# How an Antibody VH/VL Pair Meets an Hcp1-Family Effector

The target is a type VI secretion system effector of the Hcp1 family, from Enterobacterales.

Target sequence: MATESLFMQIDGIKGTVSNKGYEGWIAVENMNFGVYCSAKIDNASGQVNSDGVNFDAISFSKVMDTTSTQLSNMVAQGSNVKQIVIVKALFQGEKLVEALKLTYKNCVLNSYNFNAYSEGDVPSENLSFVFGQMTFETNMVEPDGKTSKQGPVGWNLVENTKL

Starting VH and VL sequences: VH: EVQLVESGGGLVQPGGSLRLSCATSGFTFSDYDMSWVRQPPGKALEWLGFIRGEFDNYTTEYSASVKGRFSISRDNSQSILYLQMNTLRAEDSATYYCARLQDTPTENEYWGQGTSVTVSS VL: DIVMTQSPSSLAVSAGEKVTMSCKSSQSLLKEIGNIINLAWYQQKPGQSPKLLIYWADLRESGVPDRFTGSGSGTDFTLTINGVQAEDLAVYYCKQEYKLHTFGGGTKLELK

Folding the sequences together gives this model.
């Protein structure tokens, strides 16, 4: 039986995940990642000019759990977080494959919100963070059933340099 | 592969000084907290202190037993951790280990093989 | 200063048996912010450097066999080896990381 999970580790925060290899991580419902660059071509030279690279803040959602009050407090205080790691984990036959691994360093959690109702389940909560540097790697199943690793590649937003 | 190799141990007289080195490779040294731990022959491990990585501005902390006599420093350009030991006493005789602490739960802790220090007249 | 007390000082058991050893701290190691218990367990085999087994009281370091289990909270902690093997012969140390670091005195595990 194949399973897919999105797990997050926030430095200094113990979550409730019990899956082997991710014990103490945080279960995440979704997340976003984006990077873009405004670029123009100089018609005279044919040279591409860039206005710089832009990385979106990372937004994610999770079900309210034992981490919720601490995370909300960290947003309120503007606390620095040394590292946040996000992994998309899947089983491929007998193997655990980390299809996606994102590592963010020098982070600040900058938003926390949820809606609660008199009926229904425990709320889902929405959070976001900004980061100083990141790395991005994937591990994909090829058509022949073997896995291939791509990356890691990285970027330092403070220095605007490739890692 | 992560490697940590201690050196600089040896025989020293009481009241003397000695500087130990821990040469590191296989990781971005400046990112990591590093620690020194000693073990007298046949006795328990004793934590001596640590020096933090770049995120925490390379600050240091020491155990009460060595504070004021020992100092930890790092050369991030050469990836070398140092332990300066002053005013040595017989009870400082031990095997000295350096360790790279977990940066996060996603990374393993690594230890060197140790270097022996004997304080004897 | 936080005092760490391990017991017993040594154990002798037969291969395949369940082994339990204790570590007690002089104060709580729970950091309520983050819900972290700052206790680690180390294994040191003869002639070797220490190896981290368990961190945050009950989480296994990568590569540590499932037979090693950490438990406990507050001030009382336990390392359990469920089905001791010959390669488990070692001295086991607990270490608090709540305020600076402190090792316990160790528990020596021997096979009969």
């Amino acid at each position: 039986m194949a399973t897919e999970s999105l797990f997050m580790q926030i430095d200094g925060i113990k979550g409730t995940v019990s899956n082997k290899g991710y014990e103490g991580w945080i279960a995440v419902e979704n997340m976003n990642f984006g990077v873009y660059c405004s670029a123009k071509i100089d018609n005279a030279s044919g040279q591409v000019n860039s206005d710089g690279v832009n990385f979106d803040a990372i937004s994610f959602s999770k079900v309210m759990d034992t981490t919720s009050t601490q995370l909300s407090n960290m947003v309120a205080q503007g606390s620095n977080v040394k590292q946040i790691v996000i992994v998309k984990a899947l089983f491929q036959g007998e193997k655990l494959v980390e299809a996606l691994k994102l590592t963010y360093k020098n982070c600040v959690l900058n938003s926390y919100n949820f809606n609660a109702y008199s009926e229904g389940d425990v709320p889902s909560e929405n959070l976001s963070f900004v980061f100083g540097q990141m790395t991005f790697e994937t591990n994909m199943v090829e058509p022949d059933g073997k896995t291939s690793k791509q990356g890691p590649v990285g970027w330092n937003l403070v220095e605007n340099t490739k890692l | 592969e992560v490697q940590l190799v201690e050196s600089g141990g040896g025989l020293v007289q009481p009241g003397g000084s000695l500087r130990l080195s821990c040469a590191t490779s296989g990781f971005t040294f400046s990112d990591y907290d590093m620690s020194w731990v000693r073990q007298p022959p046949g006795k328990a491990l004793e934590w001596l202190g640590f020096i933090r990585g770049e995120f925490d501005n390379y600050t240091t902390e020491y155990s009460a037993s060595v504070k004021g006599r020992f100092s930890i420093s790092r050369d991030n350009s050469q990836s070398i951790l140092y332990l300066q030991m002053n005013t040595l006493r017989a009870e400082d005789s031990a095997t000295y280990y350096c360790a790279r602490l977990q940066d996060t739960p996603t990374e393993n802790e690594y230890w060197g093989q140790g270097t022996s220090v004997t304080v004897s007249s | 200063d936080i005092v760490m007390t391990q017991s017993p000082s040594s154990l002798a058991v037969s291969a395949g048996e369940k082994v339990t050893m204790s570590c007690k701290s002089s104060q709580s190691l729970l950091k309520e912010i983050g819900n972290i218990i700052n206790l680690a367990w180390y294994q040191q085999k003869p002639g070797q450097s220490p190896k981290l087994l368990i961190y945050w009281a009950d989480l296994r370091e990568s590569g540590v066999p499932d037979r090693f289990t950490g438990s406990g909270s507050g001030t009382d902690f336990t390392l359990t080896i469920n089905g001791v093997q010959a390669e488990d012969l070692a001295v086991y140390y607990c270490k608090q990381e709540y305020k600076l670091h402190t090792f316990g005195g160790g528990t020596k595990l021997e096979l009969k």

Structures and outcomes alike are computed from modelled interfaces; nothing here has been measured at the bench. Residues are numbered sequentially along each chain.

## CDR-L1 and CDR-L2 around K14

The first variant combines VL G34→I + N35→Y + I36→R, three neighbors in CDR-L1. In the starting design, G34 shares a backbone hydrogen bond with target K14, N35 makes only slight contact with that lysine, and I36 packs against target G12 and K14. The variant is predicted to bind far more weakly, so the starting design remains the working design. The model settles on no reliable arrangement, leaving no new contacts to read. One likely problem is R36, which brings a positive charge close to the positive K14.

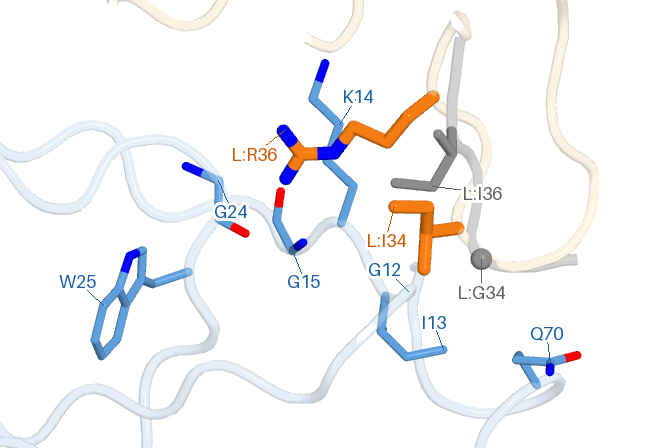
VL G34→I and I36→R near target G12, I13, K14 and Q70, with the old side chains in gray, the new ones in orange and the target's residues in blue. Dashes in these pictures mark polar contacts in a single prediction; a bond that most other predictions lack is treated as absent in the text.

The next variant pairs VH T106→I in CDR-H3 with VL D58→Y in CDR-L2. T106 packs on target W25, while D58 forms a salt bridge with K14. By the score, this pair is far inferior to the working design, which stays unchanged. Again the predicted pose is too uncertain to interpret. Tyrosine carries no negative charge to offer K14, so the lost salt bridge probably contributes, though T106→I changes at the same time.

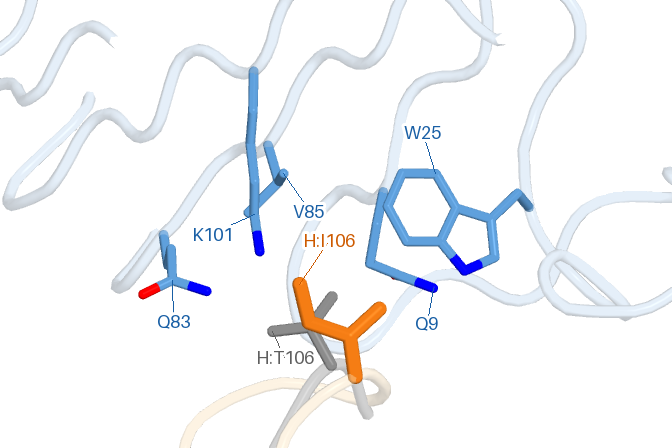
VH T106→I beside target Q9, W25 and Q83, laid onto the earlier design's pose.

## CDR-H1, CDR-H2 and CDR-H3 near K82

Here the swaps are VH F55→A + T104→G with VL N35→D. F55, in CDR-H2, packs on target V81, K82 and N106. T104, in CDR-H3, packs on Q83 and hydrogen-bonds to it, and VL N35 lightly meets K14. A large predicted loss follows, and none of the swaps is kept. No dependable contacts emerge for the new residues. Alanine and glycine are much smaller than what they replace, so lost contact area is a reasonable suspect.

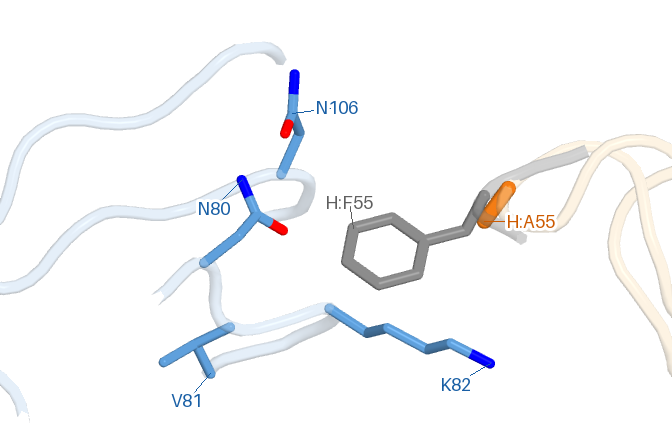
VH F55→A facing target N80, V81, K82 and N106.

Another variant joins VH D103→E to VL I36→Y + W56→Q. D103 makes a salt bridge with target K82; on the light chain, I36 packs on G12 and K14, and W56 lies against K14. The combination is expected to reduce affinity severely, and the working design stands. The model gives no trustworthy placement. Glutamate keeps the negative charge of D103 but is longer, while glutamine gives up the broad aromatic surface of W56. Either change could matter, and the variant cannot separate them.

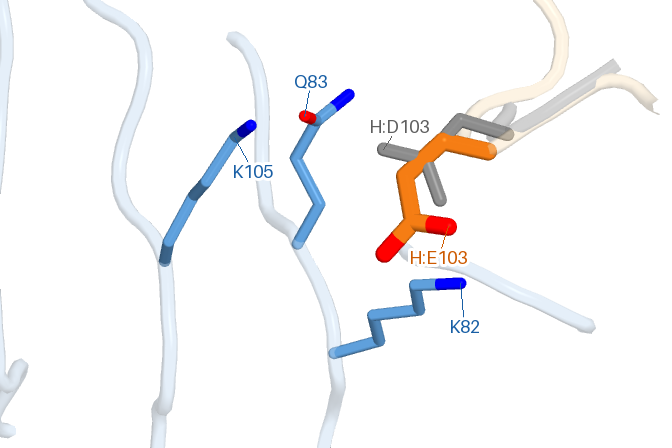
VH D103→E near target K82, Q83 and K105, laid onto the earlier design's pose.

Two acidic residues of CDR-H1 change next, as VH D31→N + D33→F, together with VL G34→L. D31 forms a salt bridge with target K105, D33 forms one with K82, and G34 holds its backbone hydrogen bond to K14. Predicted binding is much weaker than in the working design, which is retained. The new side chains have no settled positions. Since asparagine and phenylalanine are both uncharged, the loss of two attractions to lysines is a plausible part of the cause.

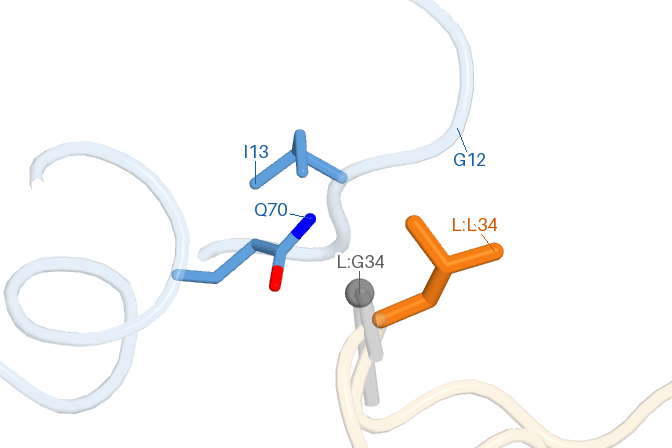
VL G34→L near target G12, I13 and Q70, laid onto the earlier design's pose.

## The CDR-H3 tip and CDR-L1

This variant changes one residue on each chain: VH P105→N in CDR-H3 and VL I33→Y in CDR-L1. P105 packs on target Q9, and I33 packs on Q70. The pair is superior by the score, a plain gain, and both swaps enter the working design. N105 still packs on Q9, while Y33 now rests on N73. VL W56 adds contact with G12. In exchange, VH F55 leaves N106, VL G34 loses its hydrogen bond to K14, and VL D66 loses a salt bridge with K20. Polar, aromatic Y33 may suit the polar N73 better than isoleucine would, but the gain belongs to the pair.

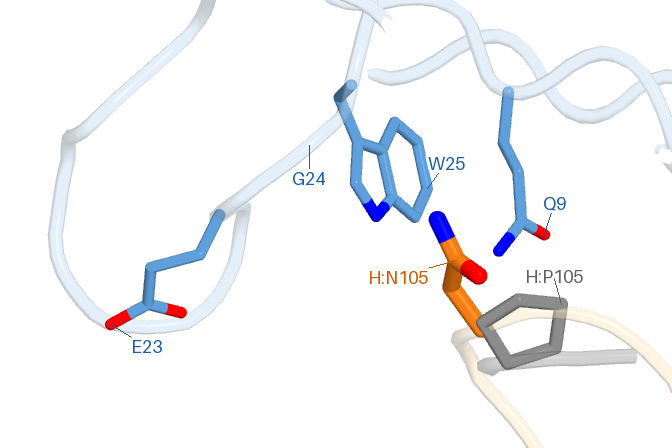
VH P105→N beside target Q9, E23, G24 and W25.

From this updated design, VH F55→I + T104→S are tried. F55 now packs on target N80, V81 and K82, and T104 on D11 and Q83. The variant is predicted to diminish binding, and the working design keeps both original residues. I55 touches K82 and N106 but not N80 or V81; S104 keeps D11 and loses Q83. Both replacements are smaller, which probably leaves less of the target covered.

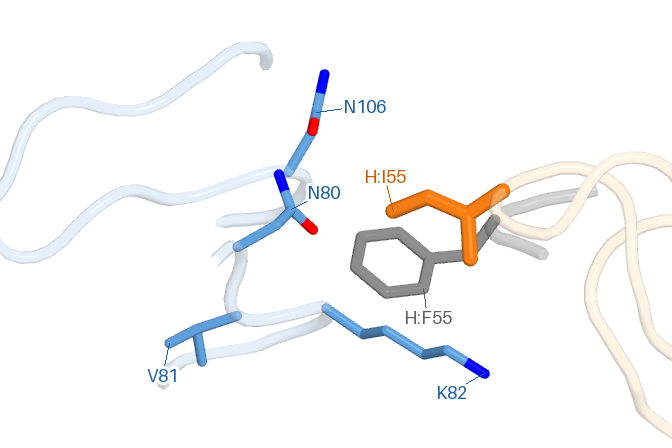
VH F55→I against target N80, V81, K82 and N106.

The following variant takes VH T104→Q + VL I36→N. T104 still packs on target D11 and Q83, and I36 packs on K14. Predicted binding is essentially unchanged, so the swaps are not carried forward. Q104 packs on Q9, and its side chain hydrogen-bonds to the backbone of G12 and I13. N36 only grazes G12, K14 and Q70. New polar contacts from the longer glutamine may offset the packing lost with isoleucine, though the two effects are not separated.

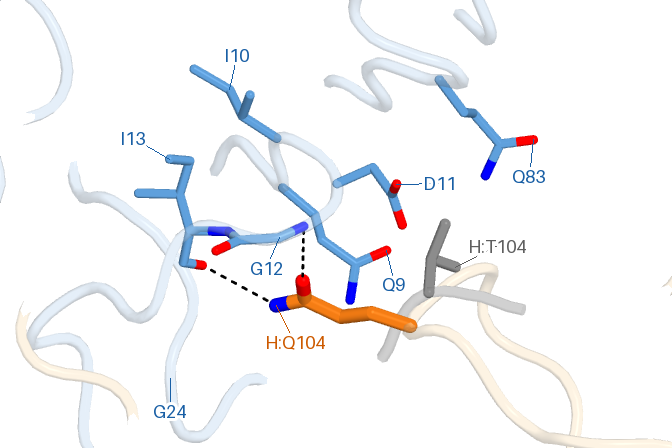
VH T104→Q near target Q9, D11, G12, I13 and Q83.

## Charge and packing around K14 and K82

VH D103→E now returns with VL D58→S + L59→R. D103 has its salt bridge with target K82 but also sits near D11, a like charge. D58 is salt-bridged to K14, and L59 packs on K14, E23 and G24. The variant is far inferior by the score and is set aside. It yields no pose worth reading in detail. On the light chain, a negative charge near K14 disappears and a positive one arrives, an unfavorable exchange that may explain part of the loss.

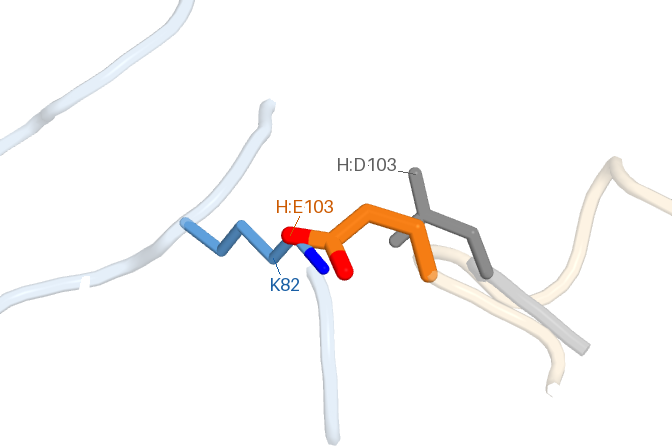
VH D103→E facing target K82, laid onto the earlier design's pose.

CDR-L1 is altered again with VL N35→K + I36→L. N35 has slight contact with target K14 and T66, and I36 packs on K14. These swaps are expected to reduce affinity greatly, leaving the working design as it is. The modelled position is unreliable. Leucine resembles isoleucine in size and greasiness, whereas lysine adds positive charge near K14, so K35 is the likelier source of trouble, without proof.

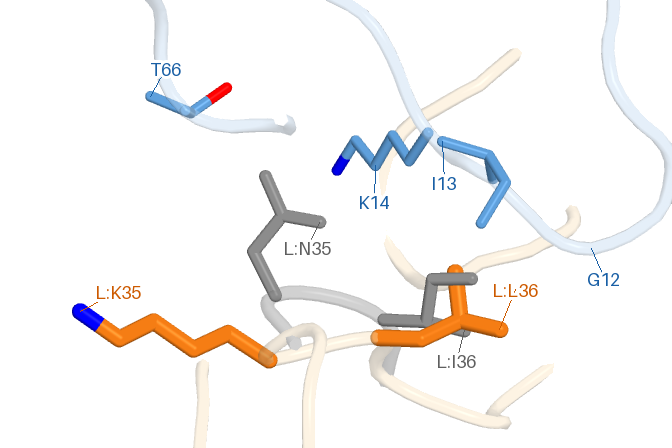
VL N35→K and I36→L near target G12, I13, K14 and T66.

Three swaps come together in VH F55→S with VL K31→V + G34→A. F55 packs on target N80, V81 and K82; K31 has no lasting contact with the target; G34 lightly meets Q70. There is a large predicted loss, and nothing carries over. The model cannot place the variant with confidence. Serine is small and polar, a poor stand-in for the packing surface of phenylalanine, but the light-chain swaps may also contribute.

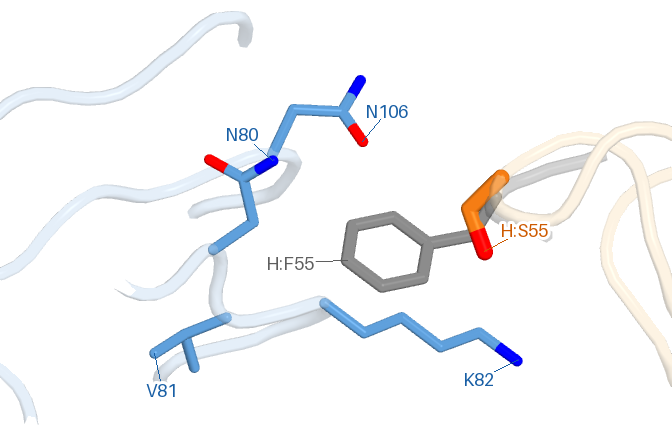
VH F55→S at target N80, V81, K82 and N106, laid onto the earlier design's pose.

Next, VH F55→W is combined with VL L59→A. F55 has the same three neighbors, and L59 packs on target K14, E23 and G24. Predicted binding is far weaker, and the working design holds. Neither new residue has a dependable position. Alanine offers much less surface than leucine, which could cost packing near K14; whether the larger tryptophan also hurts is left open.

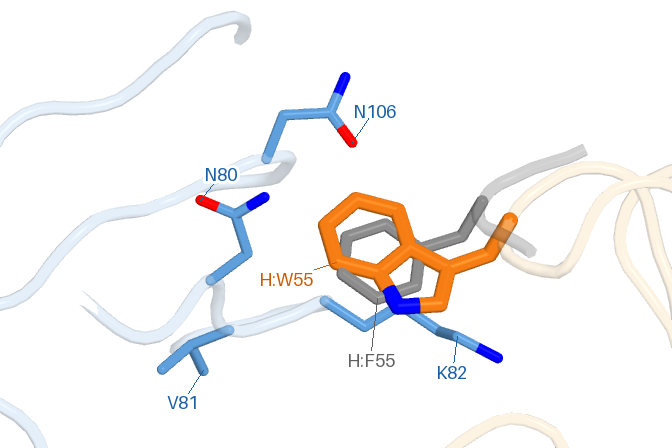
VH F55→W near target N80, V81, K82 and N106.

## Light-chain positions away from the target surface

The swaps VL L30→F + N38→R in CDR-L1 and E61→Y in CDR-L2 involve three residues without steady target contacts. Together they are predicted to boost binding plainly, and all three join the working design. None of the new side chains gains a steady contact of its own. The changes appear on the heavy chain: T104 adds packing on target G12, N105 makes a backbone hydrogen bond to Q9, and its side chain bonds to the backbone of I10. F55, meanwhile, lets go of N80, V81 and K82. Any benefit is presumably indirect, and the contacts don't show how it arises.

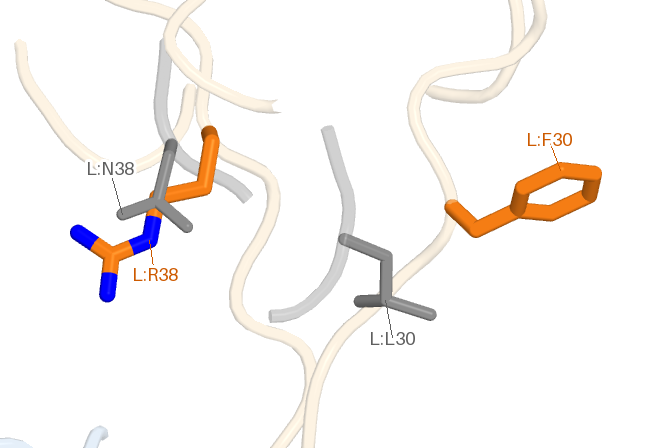
VL L30→F and N38→R, with no target residue close enough to be drawn.

## CDR-H3 beside D11 and CDR-L1 beside Q70

This variant brings VH T104→Y together with VL G34→S + L59→I. T104 hydrogen-bonds to target D11 and packs on D11 and G12. G34 lightly touches K14, T66 and Q70, and L59 packs on K14, E23 and G24. By the score the result is far inferior, and the working design is kept. The binder shifts: Y104 packs on Q83, S34 grazes Q70, and I59 loses G24. VH T106 gives up its contacts with D11, and VH E107 its salt bridge with K82, while VH D31 regains K105 and F55 regains N80 and K82. Tyrosine's bulk may be hard to fit where threonine sat.

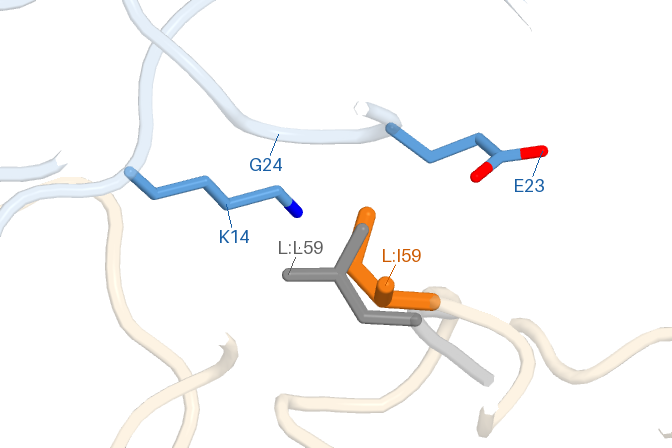
VL L59→I against target K14, E23 and G24.

VH T104→S is then tested with VL N35→K. T104 has its hydrogen bond to target D11 and packing on D11 and G12; N35 has slight contact with K14 and T66. The pair is predicted to diminish binding sharply, and neither swap is adopted. No clear arrangement results. Serine keeps the hydroxyl group, so the charge of K35 near K14 seems the more probable fault, although the variant doesn't isolate it.

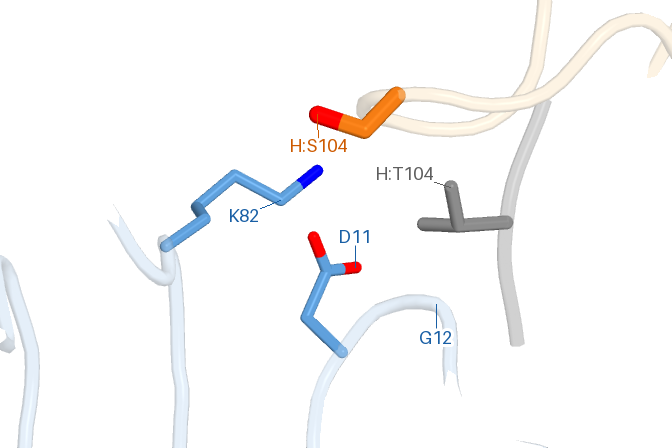
VH T104→S near target D11, G12 and K82, laid onto the earlier design's pose.

Neighboring CDR-H3 residues change in VH T104→N + N105→P. T104 contacts target D11 and G12 as before. N105 makes a backbone hydrogen bond to Q9, and its side chain bonds to the backbone of I10, G12 and I13. The variant is expected to reduce affinity, a plain loss, so both original residues stay. N104 still bonds to and packs on D11 and also bonds to the backbone of G12, but P105 only packs, on Q9 and W25. The pose moves, and T106 loses D11 while E107 loses K82. Proline's side chain has no polar group, so it cannot replace the side-chain hydrogen bonds of N105.

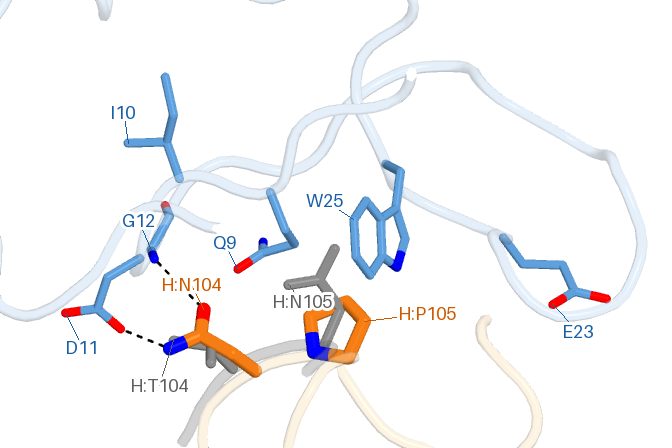
VH T104→N and N105→P near target Q9, I10, D11, G12 and W25, with the old binder laid onto the new pose.

Another variant joins VH N108→G in CDR-H3 to VL K31→N in CDR-L1. Neither N108 nor K31 has a steady target contact. Predicted binding is plainly stronger, and both swaps are carried forward. G108 still touches nothing consistently, and N31 only brushes target Q70. Nearby, VL Y33 gains a hydrogen bond to N73 and packs on it, and the side chain of VL N35 bonds to the backbone of T66. Those contacts fit the gain, but how the two swaps bring them about is unclear.

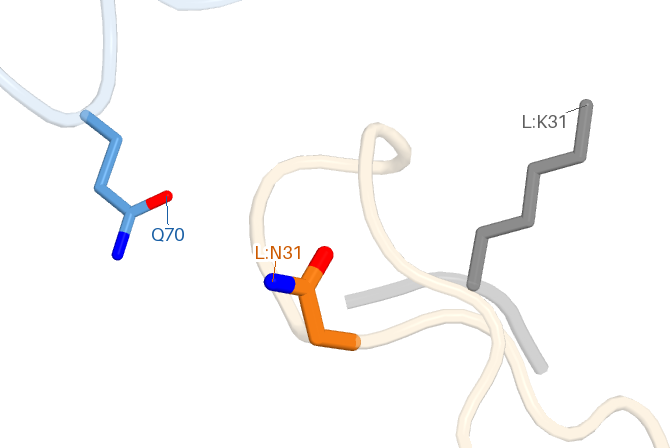
VL K31→N beside target Q70.

The working design at this point is the best overall, with a large predicted gain over the start. It carries VH P105→N + N108→G and VL L30→F + K31→N + I33→Y + N38→R + E61→Y.

Final VH and VL sequences: VH: EVQLVESGGGLVQPGGSLRLSCATSGFTFSDYDMSWVRQPPGKALEWLGFIRGEFDNYTTEYSASVKGRFSISRDNSQSILYLQMNTLRAEDSATYYCARLQDTNTEGEYWGQGTSVTVSS VL: DIVMTQSPSSLAVSAGEKVTMSCKSSQSLFNEYGNIIRLAWYQQKPGQSPKLLIYWADLRYSGVPDRFTGSGSGTDFTLTINGVQAEDLAVYYCKQEYKLHTFGGGTKLELK

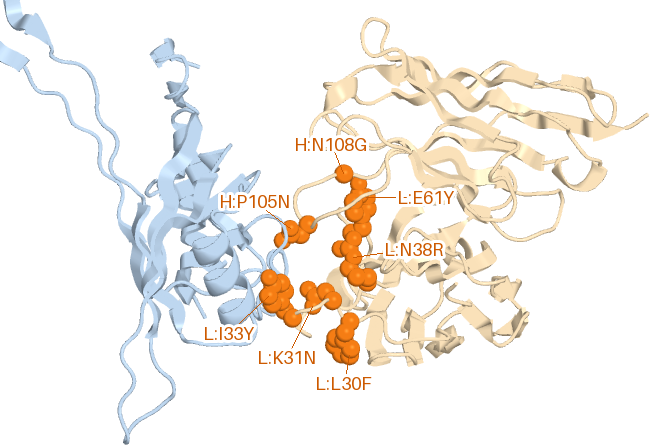
The whole final complex, with the target in pale blue, the binder in pale orange and the side chains that differ from the start as orange spheres.

## What the predictions favor in a binder

In CDR-H3, the predictions favor short, polar side chains beside target D11. VH T104 and T106 both hydrogen-bond to it, and E107 supplies a negative charge for K82. Glutamine at 104 appears in a variant that breaks even, while those with glycine, serine, tyrosine or asparagine all fall behind, always alongside other swaps. Asparagine is favored at 105, where it bonds along Q9 to I13; the variant returning proline there loses ground.

In CDR-L1, Y33 suits polar N73, and a neutral, polar N35 reaches T66 and Q70. Lysine at 35 is best avoided: both variants carrying it lose heavily. Packing at I36 helps cover K14, yet asparagine there is part of the break-even variant, so the position may have some latitude.

CDR-L2 needs the aromatic W56, the negative D58 and the greasy L59 around K14. Every variant that replaces one of them scores far lower, though none changes one alone. R60 and D66 add salt bridges to E23 and K20, and neither has been varied.

F55 calls for caution. Every variant replacing it does worse, yet the final design no longer relies on its contacts. Finally, residues without target contacts deserve attention too, since swaps at such positions feature in two of the gains.